# Reading an antibody interface with a Rieske domain protein

A methionine on a loop, its greasy side chain lying against the antibody's light chain, marks this site on our target, a Rieske domain-containing protein from Bacilli. Every structure and binding effect here is computed, with nothing measured at the bench.

Target: MTKIFATKKSKLIPRVGRLITVDGKNIAIFQTTSGSIHALADYCPLTEAPILEGIVSGDFLYEPMREYKISLVTGEIQEPDEGQVTVYPVELSGEDIYLEV

Starting antibody Fv: VH: EVQLVESGAEVKKPGSSVKVSCKASGDTYNILGISWVRQAPGQGLEWMGGIITVSGYTNYAQKFQGRVTITADESTSTAYMELSSLRSEDTAVYYCAIGGFRLKEEISFSILFNVWGQGTTVTVSS VL: QSALTQPASVSGSLGQSVTISCTGSSSNIGYYGFVSWYQQHPGKAPNLMIYDTARRFGVSNRFSGSKSGNTASLTISGLQAEDEADYYCSSRTEDNTAVFGGGTKLTVL

Modelled complex:
């Protein structure tokens, strides 16, 4: 796992996914209303499509095509469905957001 | 579930303005963006502009820049589109739609419009 | 004048396949890579069918989307009478707005 600079906190809008690309990986960064910051692969294994434009509510993301509920914390697709979206550890240093990729 | 209900049909004279409302019900806290799309009789869909409700950021299609104003009132879960200096060519059905947006280098409005209002007919005639 | 070009009309017989093209440029489809497809029956609001290549929940697998370079395509197989409608593609533009294609009227013979 390599720690890399992703973006600044000031570039995030609460509940709006921000896309970055690192080493050919598309990573979606979400900030919740509570201010927590989460980084997930921009890919849902059940839809085989991006999650970036999904709806954020609390610590969950409802992906845009089928409304699969995904934990922003764990990346787990919630019951009754099954699956995993990759979560990247996030570190905030001042205004700088770093990911472990 | 979110539903969008638009205000009623309008008949307007050239040179006047119209303001169409779009009220959301259901899980309205999940609405991050509203776009407005119109359709003249027998014509195609035309994106007019949109608003990101949490920030108030707006962007408009070049064709409507200067004539359209899109606003939102989160306390009532209602978005508004106001079109000024009306002409007969503005006769159309006006839809609101829930759409996300994409944030990369800059904000860009979504092409993923999952929920649409029923449409508001605006007729501009003398 | 749409930046996305669709044929004005297409037709096909029941049970056949049709393909509707949507041609843009490097400043929209070719740059952003995502196209959505909408079906609109007379008097109704548009309905999202496909985002990129993913079908919306409840959309028949008779509908499929594909893309190559600056062109996206919607293919409808096993045509049914209910498929008779107008179809629109949509893309993002480099000025961070959205645009629709001019629309295609599908007639089922």
């Amino acid at each position: 796992m390599t720690k890399i600079f992703a973006t600044k906190k000031s570039k995030l809008i609460p509940r709006v996914g921000r896309l970055i690309t690192v080493d050919g990986k598309n990573i979606a960064i979400f900030q919740t209303t509570s201010g927590s910051i989460h980084a997930l692969a921009d890919y849902c294994p059940l839809t085989e499509a991006p999650i970036l434009e999904g709806i954020v509510s609390g610590d969950f993301l409802y992906e845009p095509m089928r409304e699969y509920k995904i934990s922003l914390v764990t990346g787990e697709i919630q019951e009754p469905d099954e699956g995993q979206v990759t979560v990247y550890p996030v570190e905030l240093s001042g205004e700088d957001i770093y990911l472990e990729v | 579930e979110v539903q969008l209900v638009e205000s009623g049909a309008e008949v307007k004279k050239p040179g006047s303005s119209v303001k169409v409302s779009c009220k959301a019900s259901g899980d309205t806290y999940n609405i991050l963006g509203i776009s407005w799309v119109r359709q003249a009789p027998g014509q195609g869909l035309e994106w007019m502009g949109g608003i990101i409700t949490v920030s108030g950021y707006t962007n408009y299609a070049q064709k409507f820049q200067g004539r359209v104003t899109i606003t939102a009132d989160e306390s009532t879960s209602t978005a508004y589109m106001e079109l000024s200096s009306l002409r007969s060519e503005d006769t159309a059905v006006y839809y609101c739609a829930i759409g996300g947006f994409r944030l990369k280098e800059e904000i860009s409005f979504s092409i993923l419009f999952n929920v649409w209002g029923q449409g508001t007919t605006v007729t501009v005639s003398s | 004048q749409s930046a996305l070009t669709q044929p004005a009309s297409v037709s096909g017989s029941l049970g056949q396949s049709v393909t509707i093209s949507c041609t843009g440029s490097s400043s929209n489809i070719g740059y952003y890579g995502f196209v959505s497809w909408y079906q609109q029956h007379p008097g109704k609001a548009p309905n999202l069918m496909i985002y990129d290549t993913a079908r919306r929940f409840g959309v028949s697998n008779r509908f499929s989307g594909s893309k190559s370079g600056n062109t996206a395509s919607l293919t409808i197989s096993g045509l049914q009478a209910e498929d008779e409608a107008d179809y629109y593609c949509s893309s993002r533009t480099e000025d961070n707005t959205a645009v629709f294609g001019g629309g295609t009227k599908l007639t089922v013979l």

Binder residues carry HC or LC for heavy or light chain, and unprefixed residues are the target's. Numbering is sequential along each chain. Each mutant is made from, and compared with, the best design so far, called the reference.

## CDR-L2 and CDR-H1

Problem: LC R55, in CDR-L2, only grazes M65 and R66. Is LC R55D predicted to bind more strongly than the reference?

Solution: No, far more weakly. The mutant has no reliable pose. Charge reversal may matter, though such light contacts hardly explain the loss.

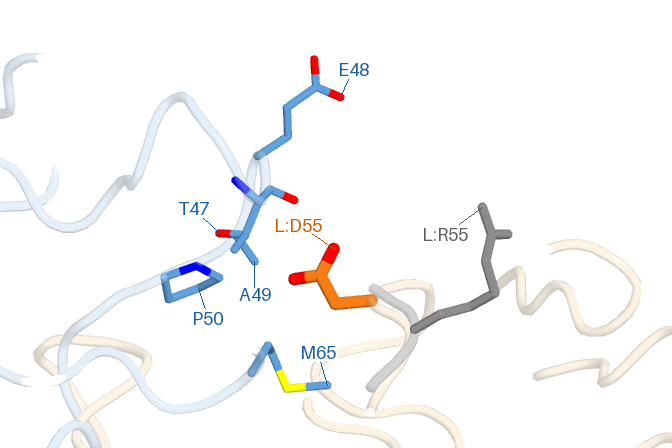
LC R55D overlaid on the reference pose, with the old side chain gray, the new orange, and target residues including E48 and M65 blue. Dashes in these pictures mark polar contacts in a single prediction; the text follows the consensus of the predictions, so the two can differ.

Problem: Serine puts a small, neutral group in that same spot by M65 and R66. Should LC R55S be avoided?

Solution: Yes, predicted binding drops sharply. The pose is again uncertain, suggesting that losing arginine hurts even without an added negative charge.

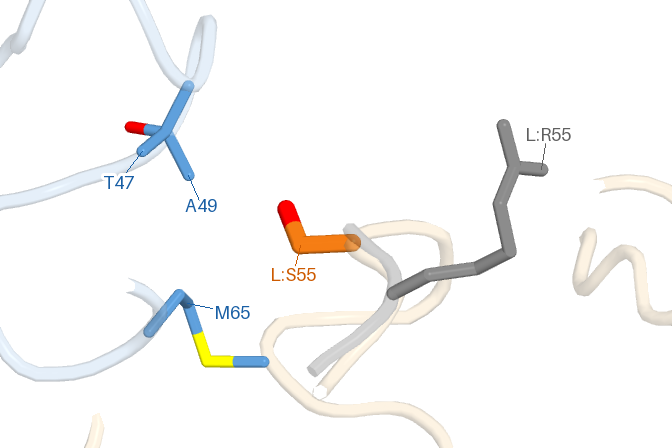
LC R55S overlaid on the reference pose, with T47, A49 and M65.

Problem: HC N30, in CDR-H1, brushes R15 and I55. Can you tell how binding shifts, if at all, with HC N30V?

Solution: It shifts downward in the prediction. No dependable pose emerges; perhaps branched, nonpolar valine suits this loop less than an amide.

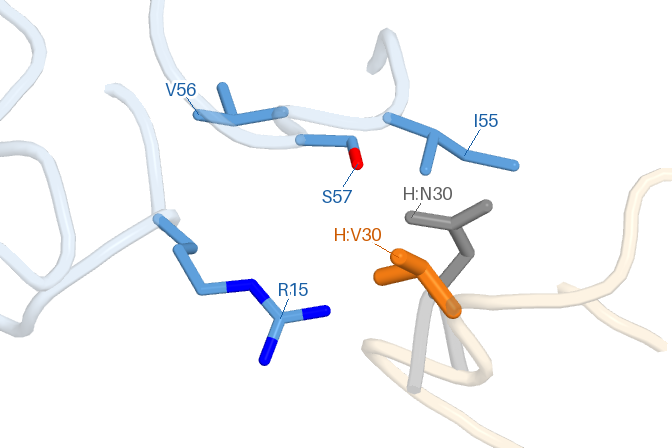
HC N30V near R15 and I55.

Problem: LC F57, in CDR-L2, rests against R66 and shares a backbone hydrogen bond with M65. Would LC F57P be a stronger or weaker candidate?

Solution: Weaker, the prediction suggests. Its placement is unresolved, but proline lacks an amide hydrogen and restricts the backbone, which could spoil that pairing.

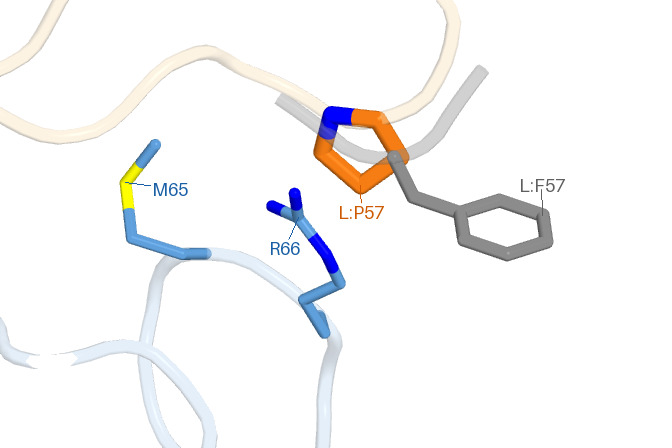
LC F57P beside M65 and R66.

## Around the target's P64 and P50

Problem: HC L112, in CDR-H3, lies against P64. Is HC L112V expected to bind more strongly?

Solution: No, more weakly. The mutant finds no convincing pose, possibly because valine is too short to cover the proline ring.

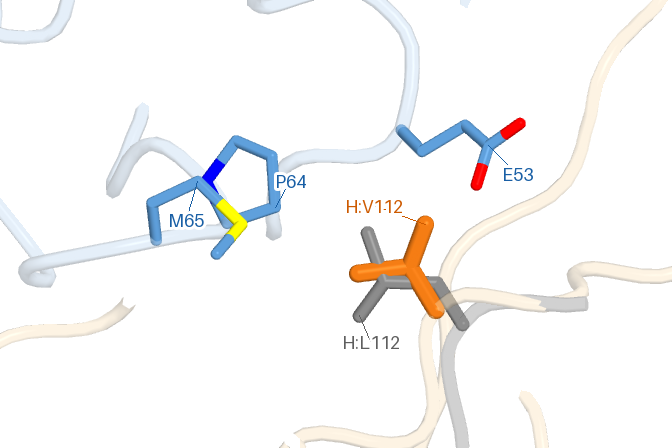
HC L112V with E53, P64 and M65.

Problem: LC F34, in CDR-L1, leans on P50. Should LC F34S be avoided?

Solution: No, it boosts predicted binding and becomes the reference. Serine scarcely reaches P50, while HC Y29 now meets R15 and LC L48 meets M65. Removing the ring may let the rest of the interface settle closer.

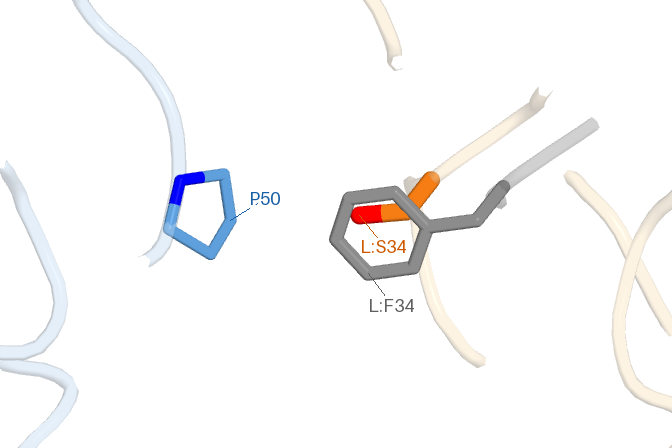
LC F34S beside P50.

## The R18 strand and the M65 loop

Problem: HC E105, in CDR-H3, makes only glancing contact with R18. How does binding shift, if at all, with HC E105W?

Solution: Predicted binding shifts steeply downward. Tryptophan touches R18 just as lightly, so contacts leave this unexplained. Lost charge attraction or added bulk could be responsible.

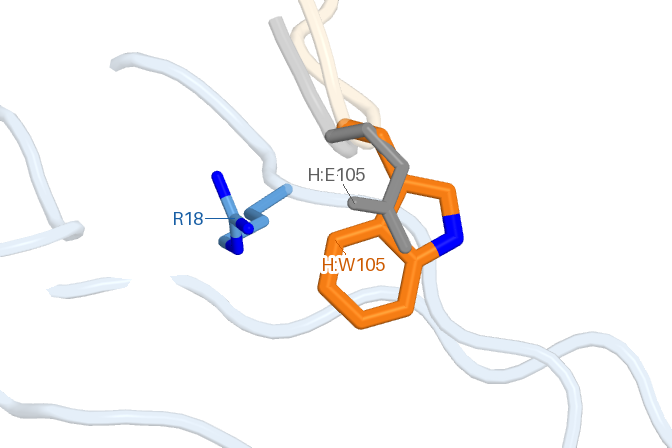
HC E105W near R18.

Problem: LC R56, in CDR-L2, presses against M65. Would LC R56K be a stronger or weaker candidate?

Solution: Neither; it is predicted to be about equivalent, and the reference stays. Lysine also meets M65, its long hydrocarbon stem probably doing the same job.

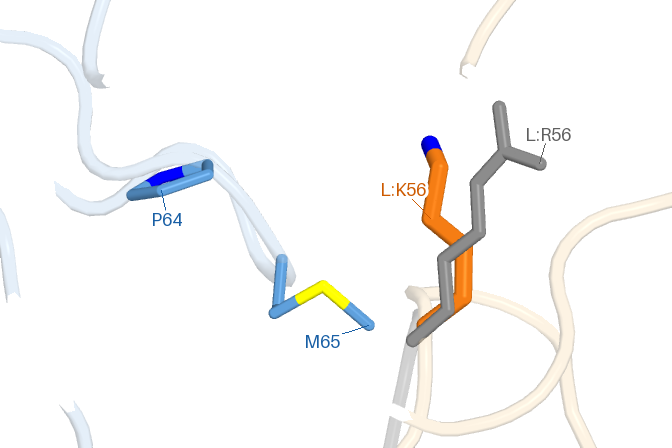
LC R56K with P64 and M65.

Problem: HC L112 now sits against E53 and P64, and LC R56 against M65. Does HC L112R with LC R56I make a stronger predicted binder?

Solution: No, a much weaker one, with no trustworthy pose. Burying a charge by P64 or branching beside M65 could each hurt, and we cannot separate them.

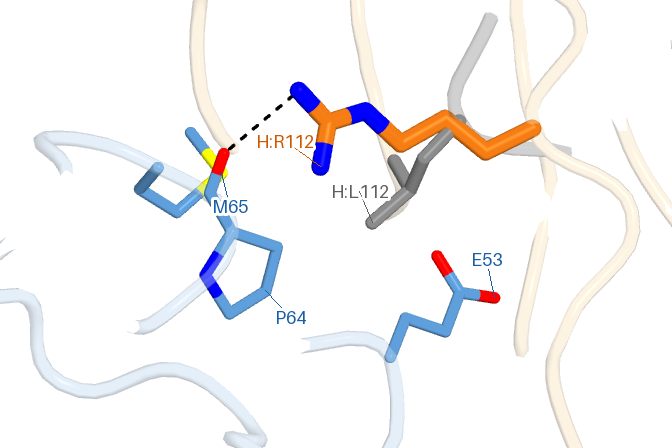
HC L112R with E53, P64 and M65.

Problem: HC K104, in CDR-H3, contacts L19 and hydrogen-bonds to R18 through its own backbone. Should HC K104G be avoided?

Solution: No, modelled binding improves, and the reference takes up the swap. Glycine gives up the L19 contact but keeps the hydrogen bond. Its flexibility may ease the loop's fit along the strand.

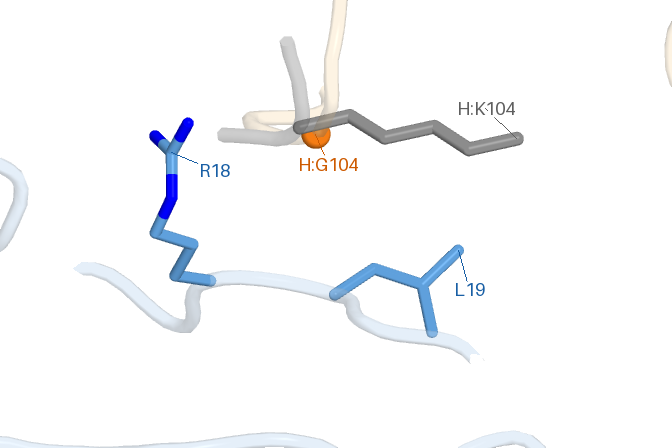
HC K104G beside R18 and L19.

Problem: HC L103 nestles among I13, V16 and R18 and pairs backbones with L19, while HC G104 bonds to R18. Which way, if any, does binding move with HC L103G plus HC G104K?

Solution: Far downward, by prediction. The pose shifts, neither position holds a steady contact, and HC F101 leaves V16. Lysine was compatible with the R18 bond earlier, so losing leucine plausibly adds to the damage, though that swap is not tested alone.

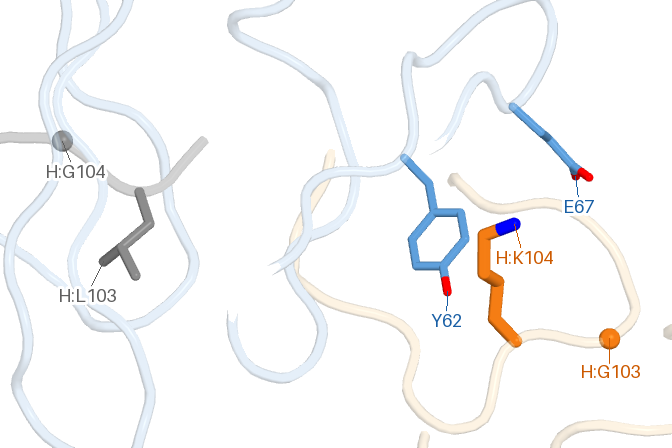
HC L103G and HC G104K with Y62 and E67, the old binder overlaid on the new pose.

## CDR-H1 and the light-chain loops

Problem: In CDR-H1, HC Y29 lies against R15, hydrogen-bonding through both backbone and side chain, and HC L32 touches V16. Would HC Y29R with HC L32I be stronger or weaker?

Solution: Weaker, as modelled. Isoleucine still touches V16, but arginine keeps only the backbone bond. A positive charge beside R15 may be unwelcome, although either swap could be at fault.

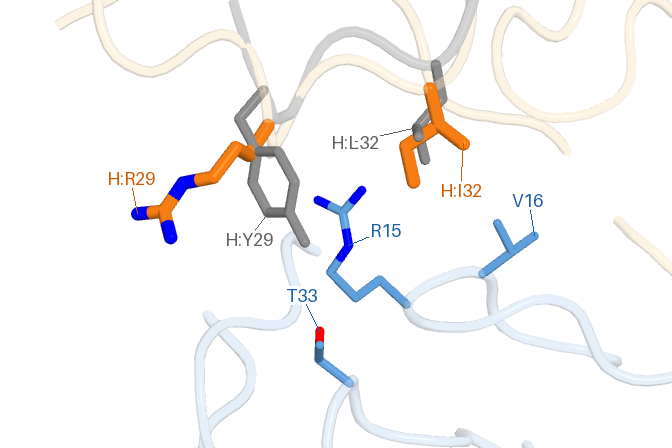
HC Y29R and HC L32I near R15 and V16.

Problem: LC S34 now has no lasting target contact. Is LC S34Y a stronger predicted binder than the reference?

Solution: No, weaker, even though tyrosine regains contact with P50. Both aromatic residues trail serine here, suggesting that a ring costs more in overall fit than its contact repays.

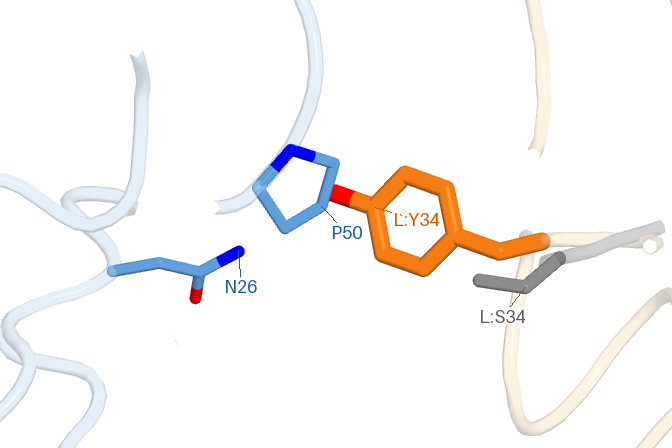
LC S34Y with N26 and P50.

Problem: LC F57 still pairs backbones with M65. Should LC F57P be avoided in this reference?

Solution: Yes, computed binding drops heavily. Proline touches R66, but the M65 bond disappears, as does the LC L48 contact with M65, and LC R55 nears the like-charged R66. New contacts from HC L32 to R15 and LC R56 to the P64 backbone apparently cannot compensate.

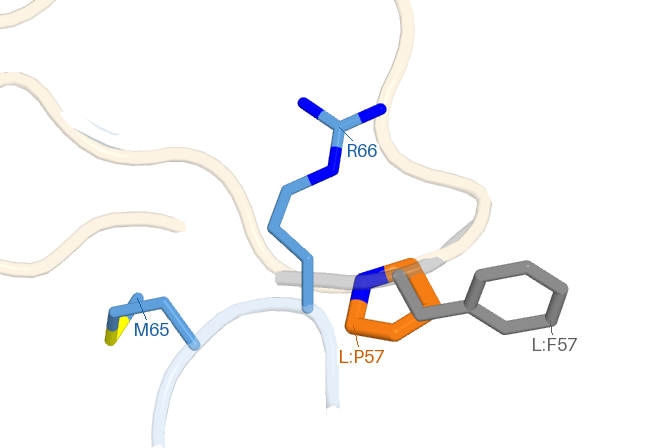
LC F57P with M65 and R66.

Problem: LC R92, in CDR-L3, forms a salt bridge with E53. Can you say how binding shifts, if at all, with LC R92N?

Solution: Predicted binding hardly shifts, so the reference stands. The bridge goes, along with the HC Y29 backbone bond to R15. However, LC T53 bonds to the backbones of T47 and E48, and LC A54 meets T47, perhaps balancing the losses.

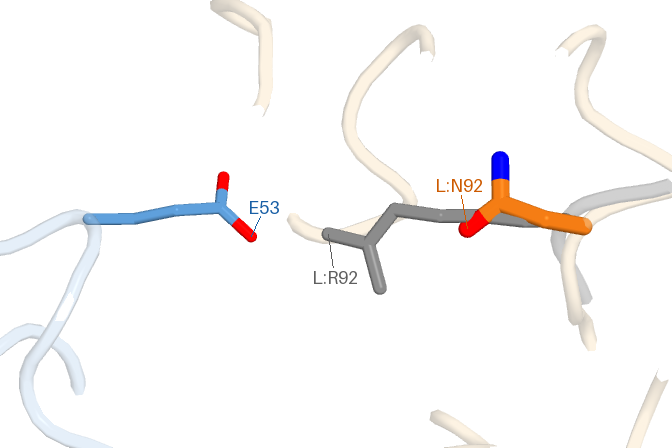
LC R92N near E53.

## CDR-H2, CDR-L2 and CDR-H1

Problem: HC S55, in CDR-H2, has no consistent partner on the target. Would HC S55L be a stronger or weaker candidate?

Solution: Stronger, according to the prediction, and it becomes the reference. Leucine reaches I13, probably burying hydrophobic surface that serine leaves uncovered.

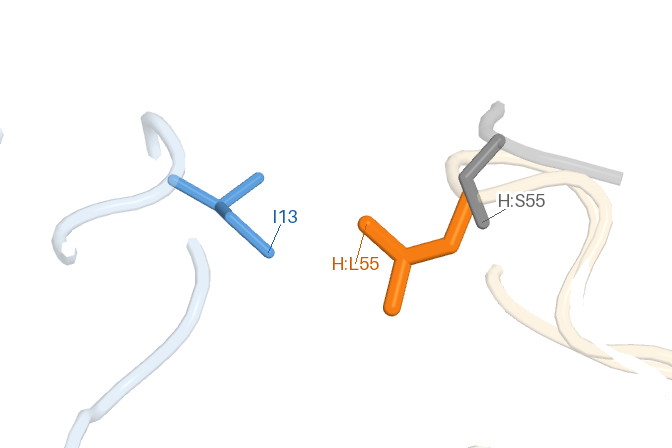
HC S55L beside I13.

Problem: LC R55 still only skims M65 and R66. Is LC R55E expected to bind more strongly?

Solution: No, far more weakly, and without a credible pose. Aspartate, serine and glutamate all remove a positive charge, so attraction to nearby E48 is one possible explanation, though no contact establishes it.

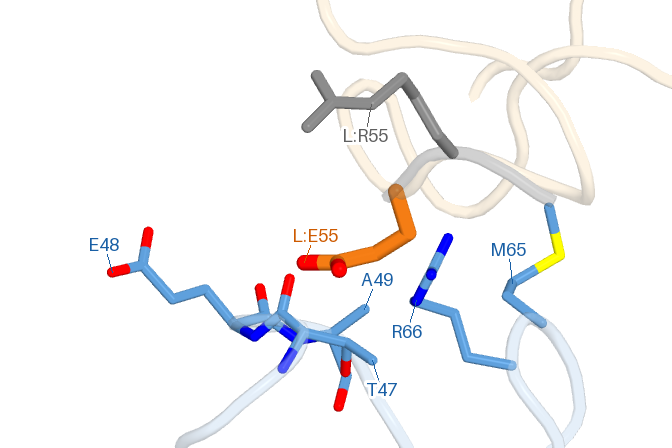
LC R55E overlaid on the reference pose, with E48, M65 and R66.

Problem: HC Y29 holds R15 through packing and hydrogen bonds, and LC F57 pairs backbones with M65. Should HC Y29L with LC F57S be avoided?

Solution: No, the pair boosts predicted binding and is kept. Serine preserves the M65 bond, while leucine has no stable contact. HC N30 releases R15 and I55, and HC L32 releases V16, but HC R102 gains salt bridges to D42 and E53, and LC A54 meets T47. That exchange may explain the gain, which we cannot assign to either swap alone.

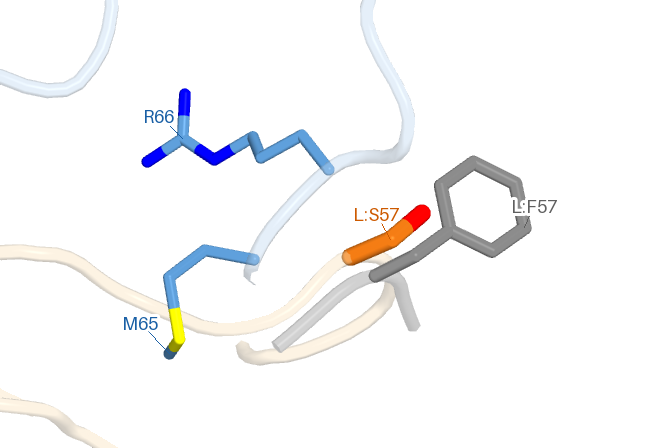
LC F57S beside M65 and R66.

## The whole interface

The best design carries LC F34S, HC K104G, HC S55L, HC Y29L and LC F57S. It is predicted to bind far better than the start, with a confidently modelled interface.

Its sequence: VH: EVQLVESGAEVKKPGSSVKVSCKASGDTLNILGISWVRQAPGQGLEWMGGIITVLGYTNYAQKFQGRVTITADESTSTAYMELSSLRSEDTAVYYCAIGGFRLGEEISFSILFNVWGQGTTVTVSS VL: QSALTQPASVSGSLGQSVTISCTGSSSNIGYYGSVSWYQQHPGKAPNLMIYDTARRSGVSNRFSGSKSGNTASLTISGLQAEDEADYYCSSRTEDNTAVFGGGTKLTVL

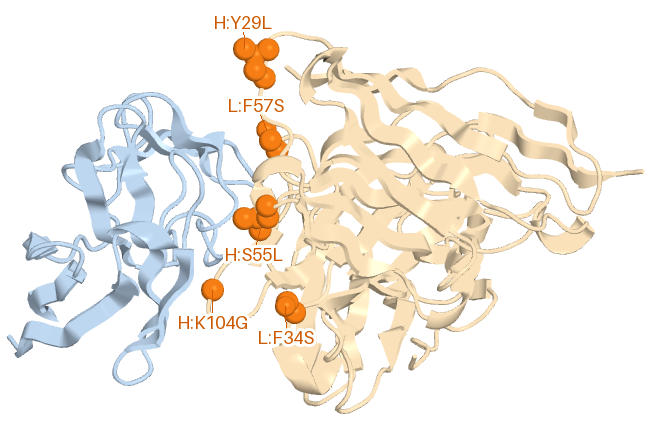
The final complex, with the target pale blue, the binder pale orange and side chains that differ from the start as orange spheres.

So what does this target want? The predictions favor a CDR-H3 whose backbone bonds to R18 and L19, with leucine at HC 103 and glycine at HC 104. Hydrophobic side chains cover the nonpolar patches: HC L55 on I13, HC F101 on V16 and HC L112 on P64. Positive HC R102 meets acidic D42 and E53, and HC S110 adds a hydrogen bond to E53.

Around M65, they favor packing from LC L48 and LC Y51, arginine or lysine at LC 56, and a backbone at LC 57 that can pair with the target's. LC 34 does best small, and LC 55, whose backbone bonds to R66, does best as arginine. They argue against proline at LC 57, aromatic rings at LC 34, acids or serine at LC 55, valine at HC 30 or HC 112, and tryptophan at HC 105.